# A nanobody meets a DUF3126 protein, mutation by mutation

The target is a DUF3126 domain-containing protein: MDATTVAKLEKHLKRTFGNPHIQVKPRPKQKDSAEVEVAGEFIGVVFQDEDEDGSFMFEMAILGEDLD

The starting design is a nanobody: QVQLQESGGGLVQAGGSLRLSCAASGRTLSILYAGWYRQAPGKEREFVATISLLGTTNYADSVKGRFTISRDNAKNTVYLQMNSLKPEDTAVYYCAAESIVVRASDGSRVIYDYWGQGTQVTVSS

This is the structural model for those sequences.
Amino acid sequence: MDATTVAKLEKHLKRTFGNPHIQVKPRPKQKDSAEVEVAGEFIGVVFQDEDEDGSFMFEMAILGEDLD
Amino acid sequence: QVQLQESGGGLVQAGGSLRLSCAASGRTLSILYAGWYRQAPGKEREFVATISLLGTTNYADSVKGRFTISRDNAKNTVYLQMNSLKPEDTAVYYCAAESIVVRASDGSRVIYDYWGQGTQVTVSS
């Protein structure tokens, strides 16, 4: 995922979640996805949806243990 | 830990078909990508096909139109349908997965790469 798209996603996620510590990091191995972190902690992956006009899907892993 | 087990390899005549399966077991939060790689004797392991969580596929040029990757998320299984097999397809085929898992040492979420032990495919002319 190119640096311009990564920067736009990061800005959007920071605004959407109201959190300045969100980071989007490109994945050299997988060009259609990027890692999402909050304050240095990995929380999920954003996938580029090639079947939709440049849409993206955010996959966040939520542990049942974390809900307690 | 995730464990990957390949099956469906064997000996087949040129022009024939085989279907490889890769069953994932163990605890995983999400399989982000699954794929197949192969290694012929004396050669480096090469990419064959991948499928993402969204179902986006990629193929090596040498197999496009002949091989089809698919996944069944309910069964945690990835398939490689190999048609029109050629002698140059002879190799050990490895299943690979990129998964979100919980690191036992600190409970953090991490992306780990897992590999199966491989299954032999031999295509005779």

All structures and binding changes here are computed predictions, not laboratory observations. Residues are numbered sequentially along each chain, not by an antibody scheme.

The nanobody sets its three binding loops against the target's strands. From CDR1 and CDR2, L32, Y33, S52, L53 and L54 gather around target F47. From CDR3, I100, R109 and I111 cover target F42, with contacts extending to A61 and L63. Salt bridges link nanobody E98 and D113 to target K29, and E98 also to target R27.

Each trial mutates the working design, the best nanobody so far.

## Trial 1: S52A, V102T, R109Q and I111T

S52 touches target F47, V102 meets L63, and I111 meets E35 and F42. R109 pairs with target E41 and D66 while lying across F42, A61 and L63. For this variant, predicted affinity declines sharply. No reliable binding arrangement emerges, and no single mutation can be blamed.

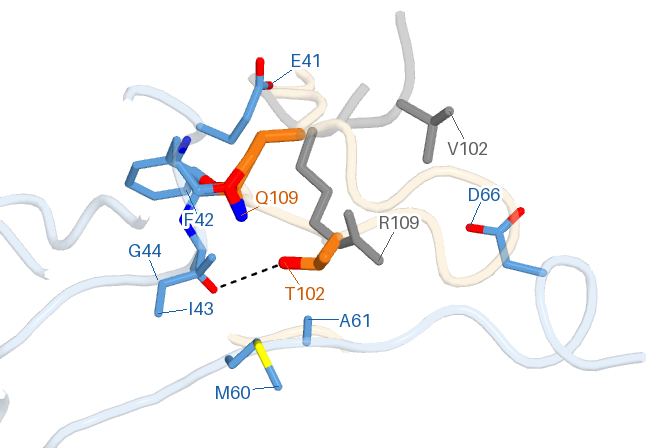
R109Q and V102T near target E41, F42, A61 and D66, with old side chains gray, new ones orange and target residues blue. These views use one predicted model apiece and draw its polar contacts as dashes; the description keeps to bonds found in a majority of the models.

## Trial 2: E98W

E98 forms salt bridges with target R27 and K29. E98W makes predicted binding far weaker, leaving the nanobody's placement uncertain. A bulky, neutral ring is probably a poor substitute for an acid between these positive charges.

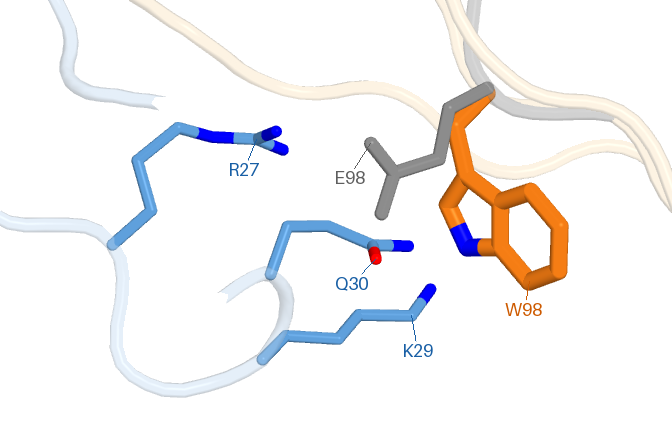
E98W overlaid on the earlier pose, beside target R27, K29 and Q30.

## Trial 3: L29Y and Y33F

L29 rests against target A61 and L63. Y33 touches target Q30 and F47 and hydrogen-bonds to D32 and S33. With both mutations, modelled binding comes out far weaker than for the working design. Losing the hydroxyl at 33 or crowding position 29 could be responsible.

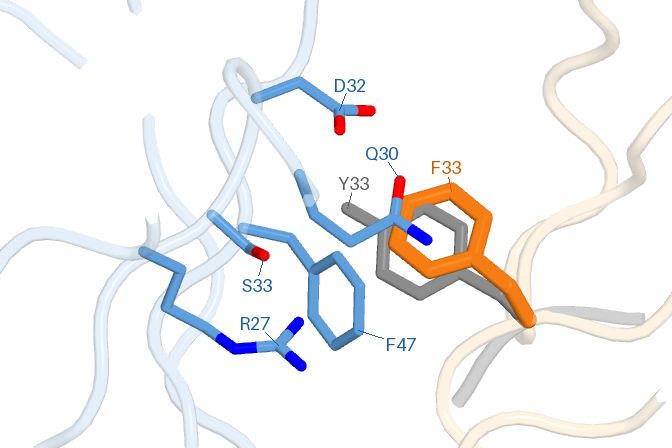
Y33F overlaid on the earlier pose, near target Q30, D32, S33 and F47.

## Trial 4: S108R and R109I

S108 has no lasting contact, while R109 spans target F42, A61 and L63 and pairs with E41 and D66. For this variant, predicted affinity improves, and both mutations enter the working design.

I109 keeps the hydrophobic contacts without the salt bridges, and R108 grazes target E41. Elsewhere, nanobody R27 pairs with target E65, while I100 leaves target A61. Isoleucine may suit this greasy patch, with the positive charge moved next door.

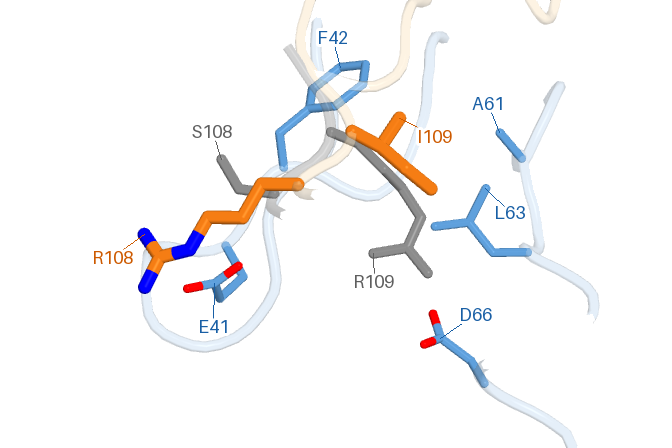
R109I and S108R beside target E41, F42, A61, L63 and D66.

## Trial 5: L29Y and S30K

L29 now only brushes target A61 and L63, and S30 hydrogen-bonds to target E59. The pair makes predicted binding much weaker, with no dependable pose. L29Y features in a second loss, which suggests tyrosine fits poorly, though neither trial isolates it.

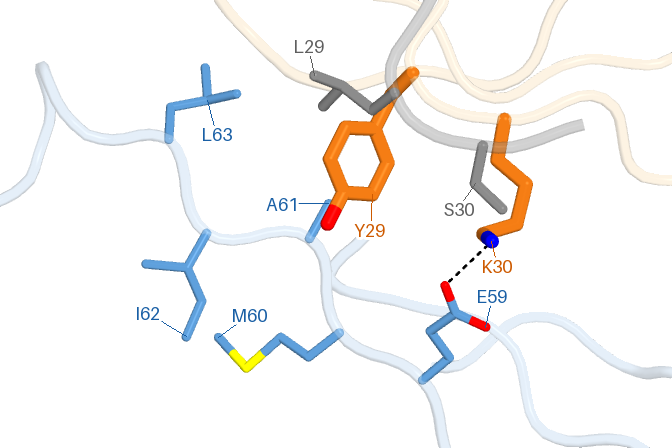
L29Y and S30K near target E59, A61 and L63.

## Trial 6: A34M

A34, in CDR1, makes no consistent target contact. With A34M, computed binding comes out stronger than for the working design, so it is kept. Methionine makes no steady contact either, and the bridge from nanobody R27 to target E65 disappears. The contacts do not explain the gain.

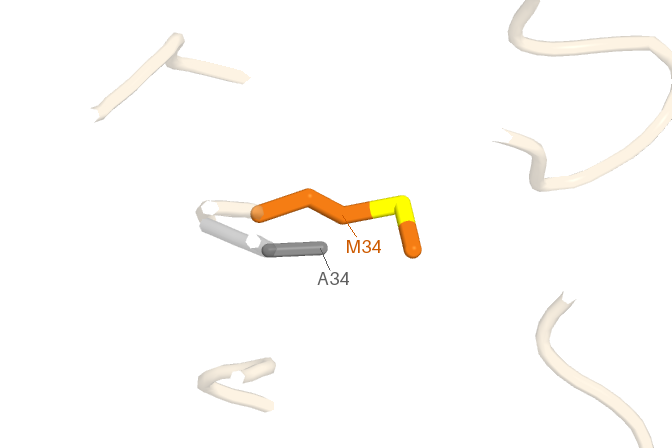
A34M, with no target residue close enough to draw.

## Trial 7: S52Y, L54M, G107F and D113Y

S52 and L54 share target F47, and L54 also reaches D49 and M57. G107 skims target L63, while D113 pairs with K29. For this variant, predicted affinity falls steeply. Crowding near F47 or the missing acid could explain it, but there is no trustworthy structure to check.

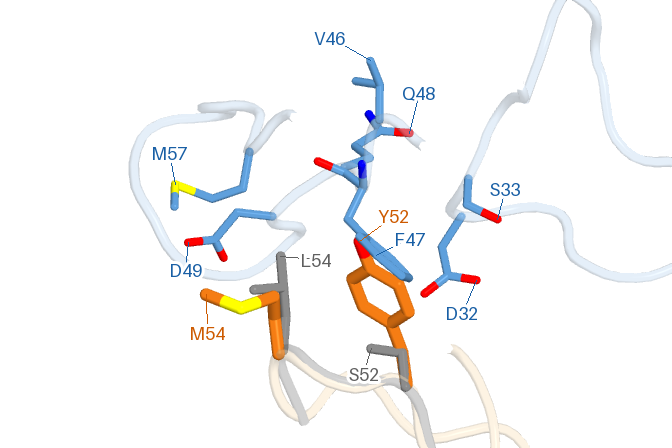
L54M and S52Y overlaid on the earlier pose, near target F47, D49 and M57.

## Trial 8: Y33F and E98Y

Y33 hydrogen-bonds to target D32 and S33, and E98 engages target R27, K29 and Q30. These mutations make modelled binding far weaker. Both remove groups that bond to this polar loop, a likely cost.

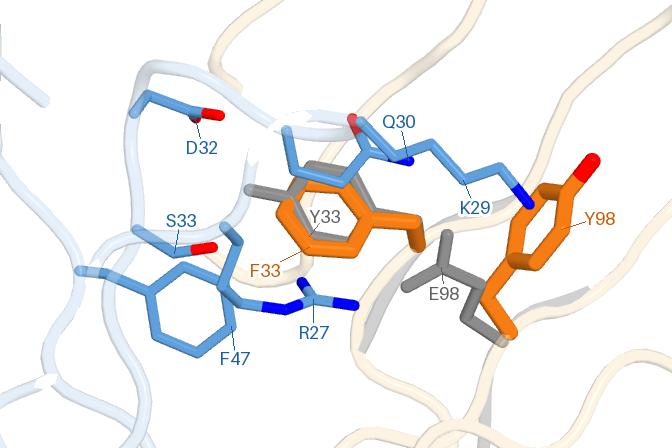
Y33F and E98Y overlaid on the earlier pose, by target R27, K29, D32 and S33.

## Trial 9: T56H and R108Y

T56 lightly touches target D32, Q48 and E50, and R108 now forms a salt bridge with target E41. With both replaced, predicted binding comes out much weaker than for the working design. The pose is unresolved, so lost charge and added bulk are only possible causes.

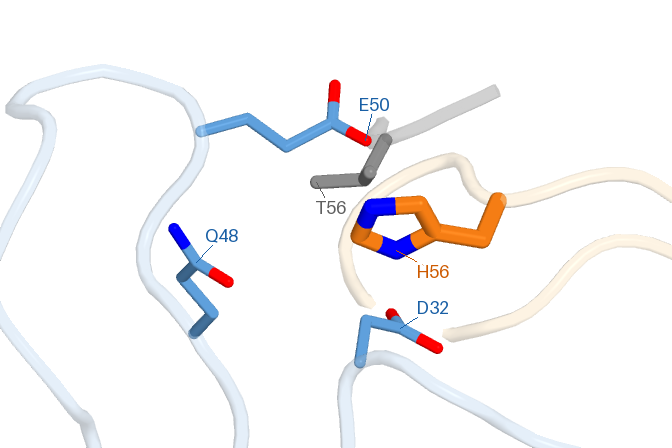
T56H near target D32, Q48 and E50.

## Trial 10: V102S and I109M

V102 grazes target L63, and I109 covers F42, A61 and L63. For this variant, predicted affinity holds about steady, and the working design stays.

S102 still grazes L63, while M109 trades that residue for target I43. Nanobody L53 and I100 regain contact with target E59 and A61, respectively. The patch seems to accept another nonaromatic, hydrophobic side chain.

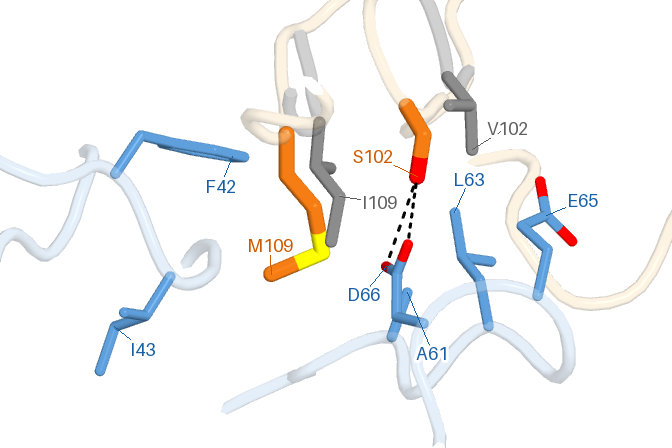
I109M and V102S beside target F42, I43, A61 and L63.

## Trial 11: L32F and V102L

L32 nestles against target V45 and F47, and V102 sits at the edge of L63. Enlarging both makes predicted binding far weaker, with no settled pose. The space around L32 may be too tight for a ring, though V102L could contribute.

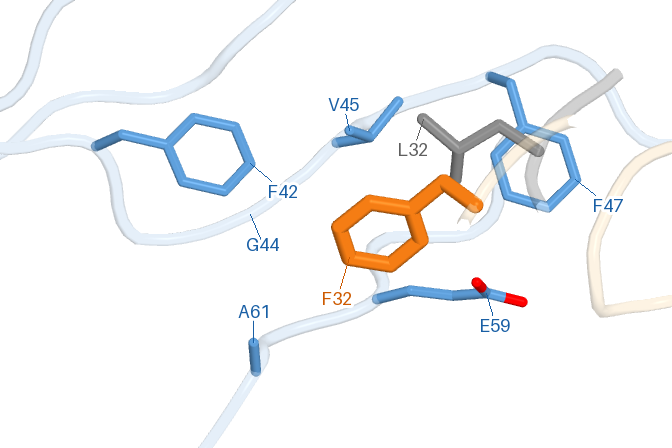
L32F among target F42, V45, F47 and E59.

## Trial 12: L54I and N58K

L54 contacts target F47, D49 and M57, while N58 has no regular partner. With these CDR2 mutations, computed binding comes out stronger than for the working design, and both carry forward.

I54 keeps the same neighbours, and K58 makes no stable contact. Nanobody L29 gains packing against target L63, as do S30 and L53 against E59, so the loops may seat more snugly.

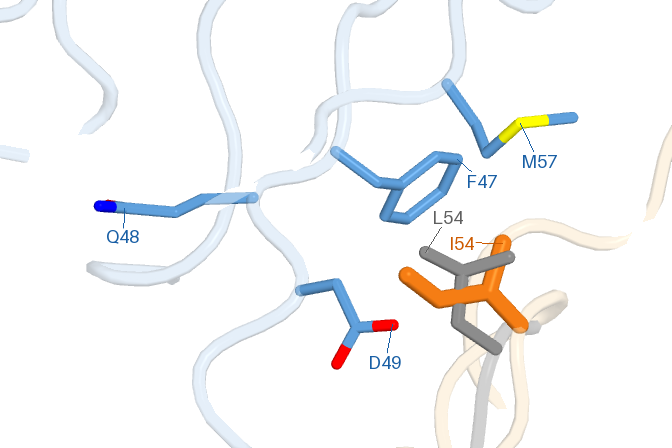
L54I against target F47, D49 and M57.

## Trial 13: Y33D and E98D

Y33 links target F47 with Q30, D32 and S33, and E98 holds target R27, K29 and Q30. For the double aspartate variant, predicted affinity drops heavily. Position 98 keeps its charge, so shorter reach there, or losing the ring at 33, may be to blame.

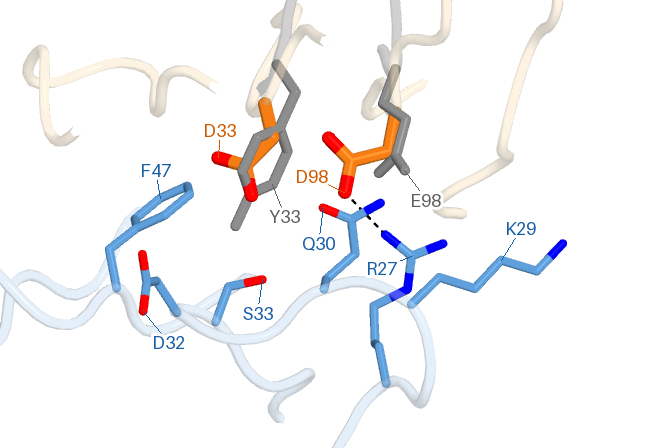
Y33D and E98D near target R27, K29, D32 and F47.

## Trial 14: S52E, I54L, I109Y and I111L

S52 and I54 flank target F47. I109 covers target F42, I43, A61 and L63, and I111 meets E35 and F42. This set makes predicted binding far weaker.

Y109 adds hydrogen bonds to target D66 and the L63 backbone, and L111 reaches V45. However, Y109 gives up I43 and A61, and nanobody L53 and L54 lose target F47, which E52 still touches. The new bonds apparently cannot offset poorer packing or a charge beside that ring.

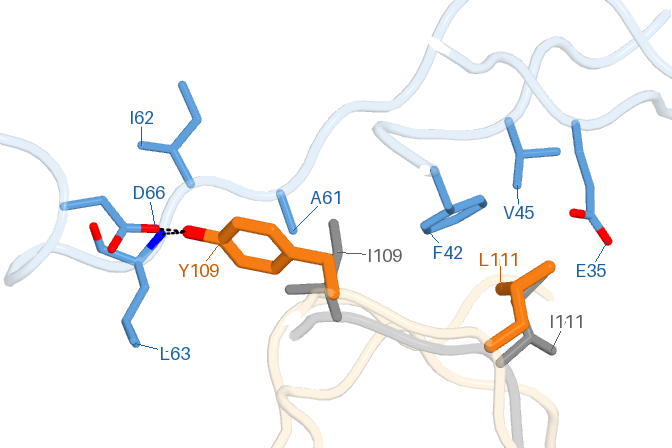
I109Y and I111L near target F42, V45, L63 and D66.

## Trial 15: Y33Q, I54V, E98Y and R108Y

Y33 and I54 both touch target F47, E98 bridges target R27 and K29, and R108 brushes E41. With all four mutations, modelled binding comes out far weaker than for the working design. No clear pose forms, but the loss matches earlier changes at 33 and 98.

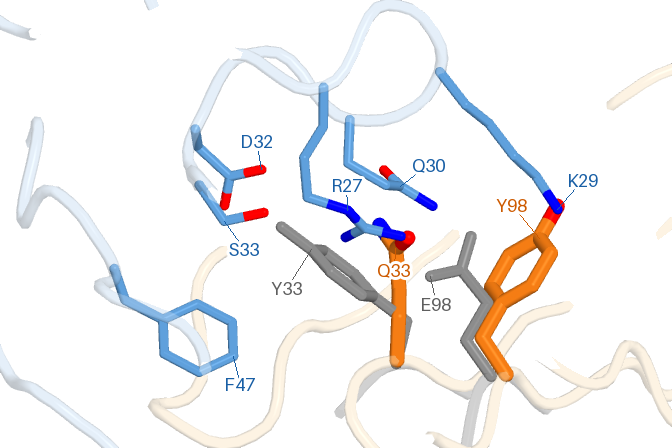
Y33Q and E98Y overlaid on the earlier pose, beside target R27, K29, D32 and F47.

## Trial 16: I54L, R103G, I109R and V110G

I54 touches target F47, D49 and M57, and I109 fills the patch around A61. V110 skims target F42, while R103 has no steady partner. For this variant, predicted affinity declines.

L54 keeps its contacts. R109 pairs with target D66 and holds F42, but loses I43, A61 and L63. That fits a preference for hydrophobic packing, although the glycines may also loosen CDR3.

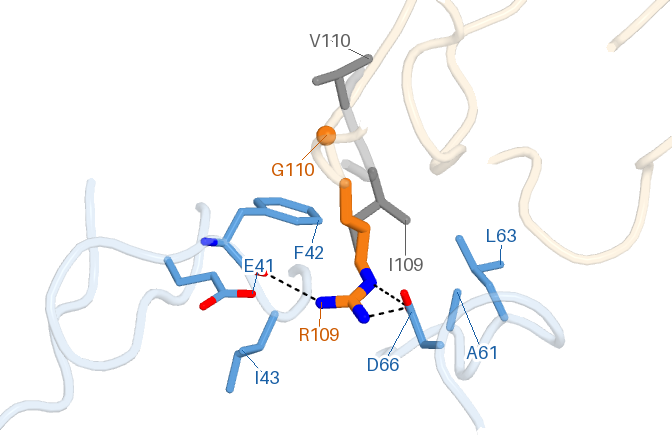
I109R and V110G near target F42, A61, L63 and D66.

## Trial 17: T28V

T28, in CDR1, has no persistent target contact. T28V makes predicted binding much weaker, and the nanobody cannot be placed reliably. Interface contacts offer no explanation, though the hydroxyl might support the loop's shape.

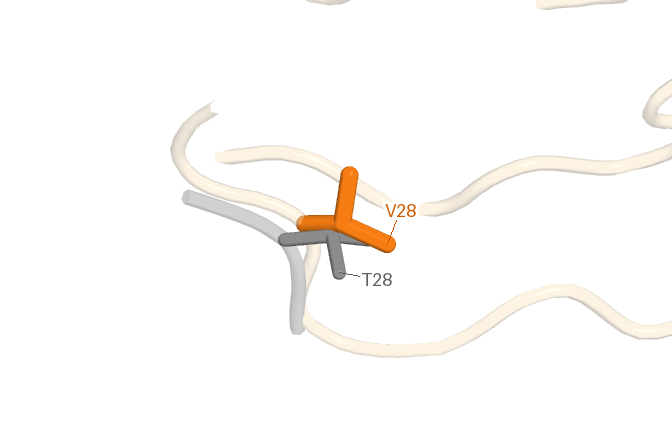
T28V, with no target residue near enough to show.

## Trial 18: V102P, R103S, V110I and Y112E

V102 and V110 lightly touch target L63 and F42, respectively, while R103 and Y112 lack steady contacts. With these CDR3 mutations, predicted binding comes out stronger than for the working design, and all are kept.

P102 now rests firmly on target L63, and I100 regains A61. I110 still only skims F42, and S103 and E112 find no regular partners. Proline may steady the loop, but its effect is not isolated.

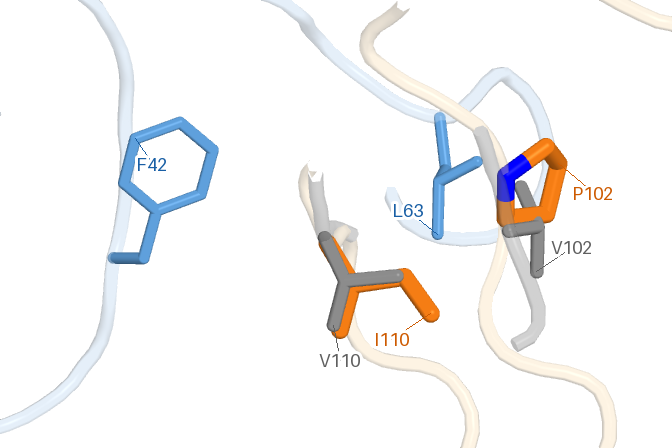
V102P and V110I beside target F42 and L63.

## What this target wants

The best design comes from trial 18 and is predicted to bind far more strongly than the start: QVQLQESGGGLVQAGGSLRLSCAASGRTLSILYMGWYRQAPGKEREFVATISLIGTTKYADSVKGRFTISRDNAKNTVYLQMNSLKPEDTAVYYCAAESIVPSASDGRIIIEDYWGQGTQVTVSS

It carries A34M, L54I, N58K, V102P, R103S, S108R, R109I, V110I and Y112E.

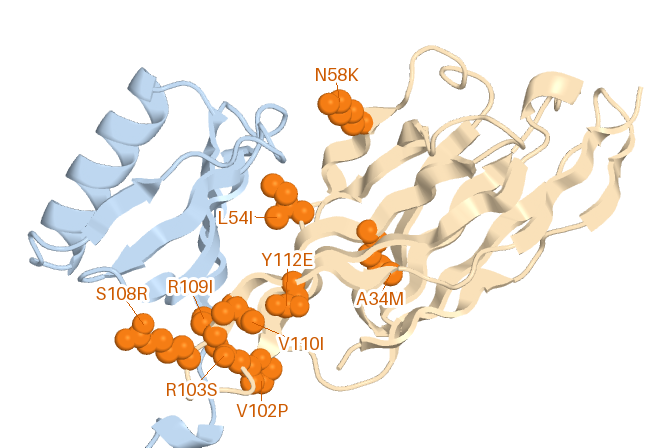
The final complex, with the target pale blue, the nanobody pale orange and side chains that differ from the start as orange spheres.

The predictions favor covering two hydrophobic patches with medium-sized aliphatic side chains. Nanobody L32, L53 and I54 surround target F47, alongside a small S52. Nanobody L29, I100, P102, I109 and I111 cover the target's F42, A61 and L63 patch. Designs with isoleucine or methionine at 109 fare best, even without arginine's salt bridges.

At the polar rim, the predictions favor keeping nanobody E98 against target R27 and K29, and Y33 bonded to target D32 and S33. The best design also retains D113 for target K29 and S30 for target E59. Of these, only E98 is tested alone.

They argue against new aromatic bulk at the interface, since every variant introducing it fares far worse. They also caution against treating positions without contacts as free to change: the model prefers threonine at nanobody position 28 and methionine at 34, although neither steadily touches the target.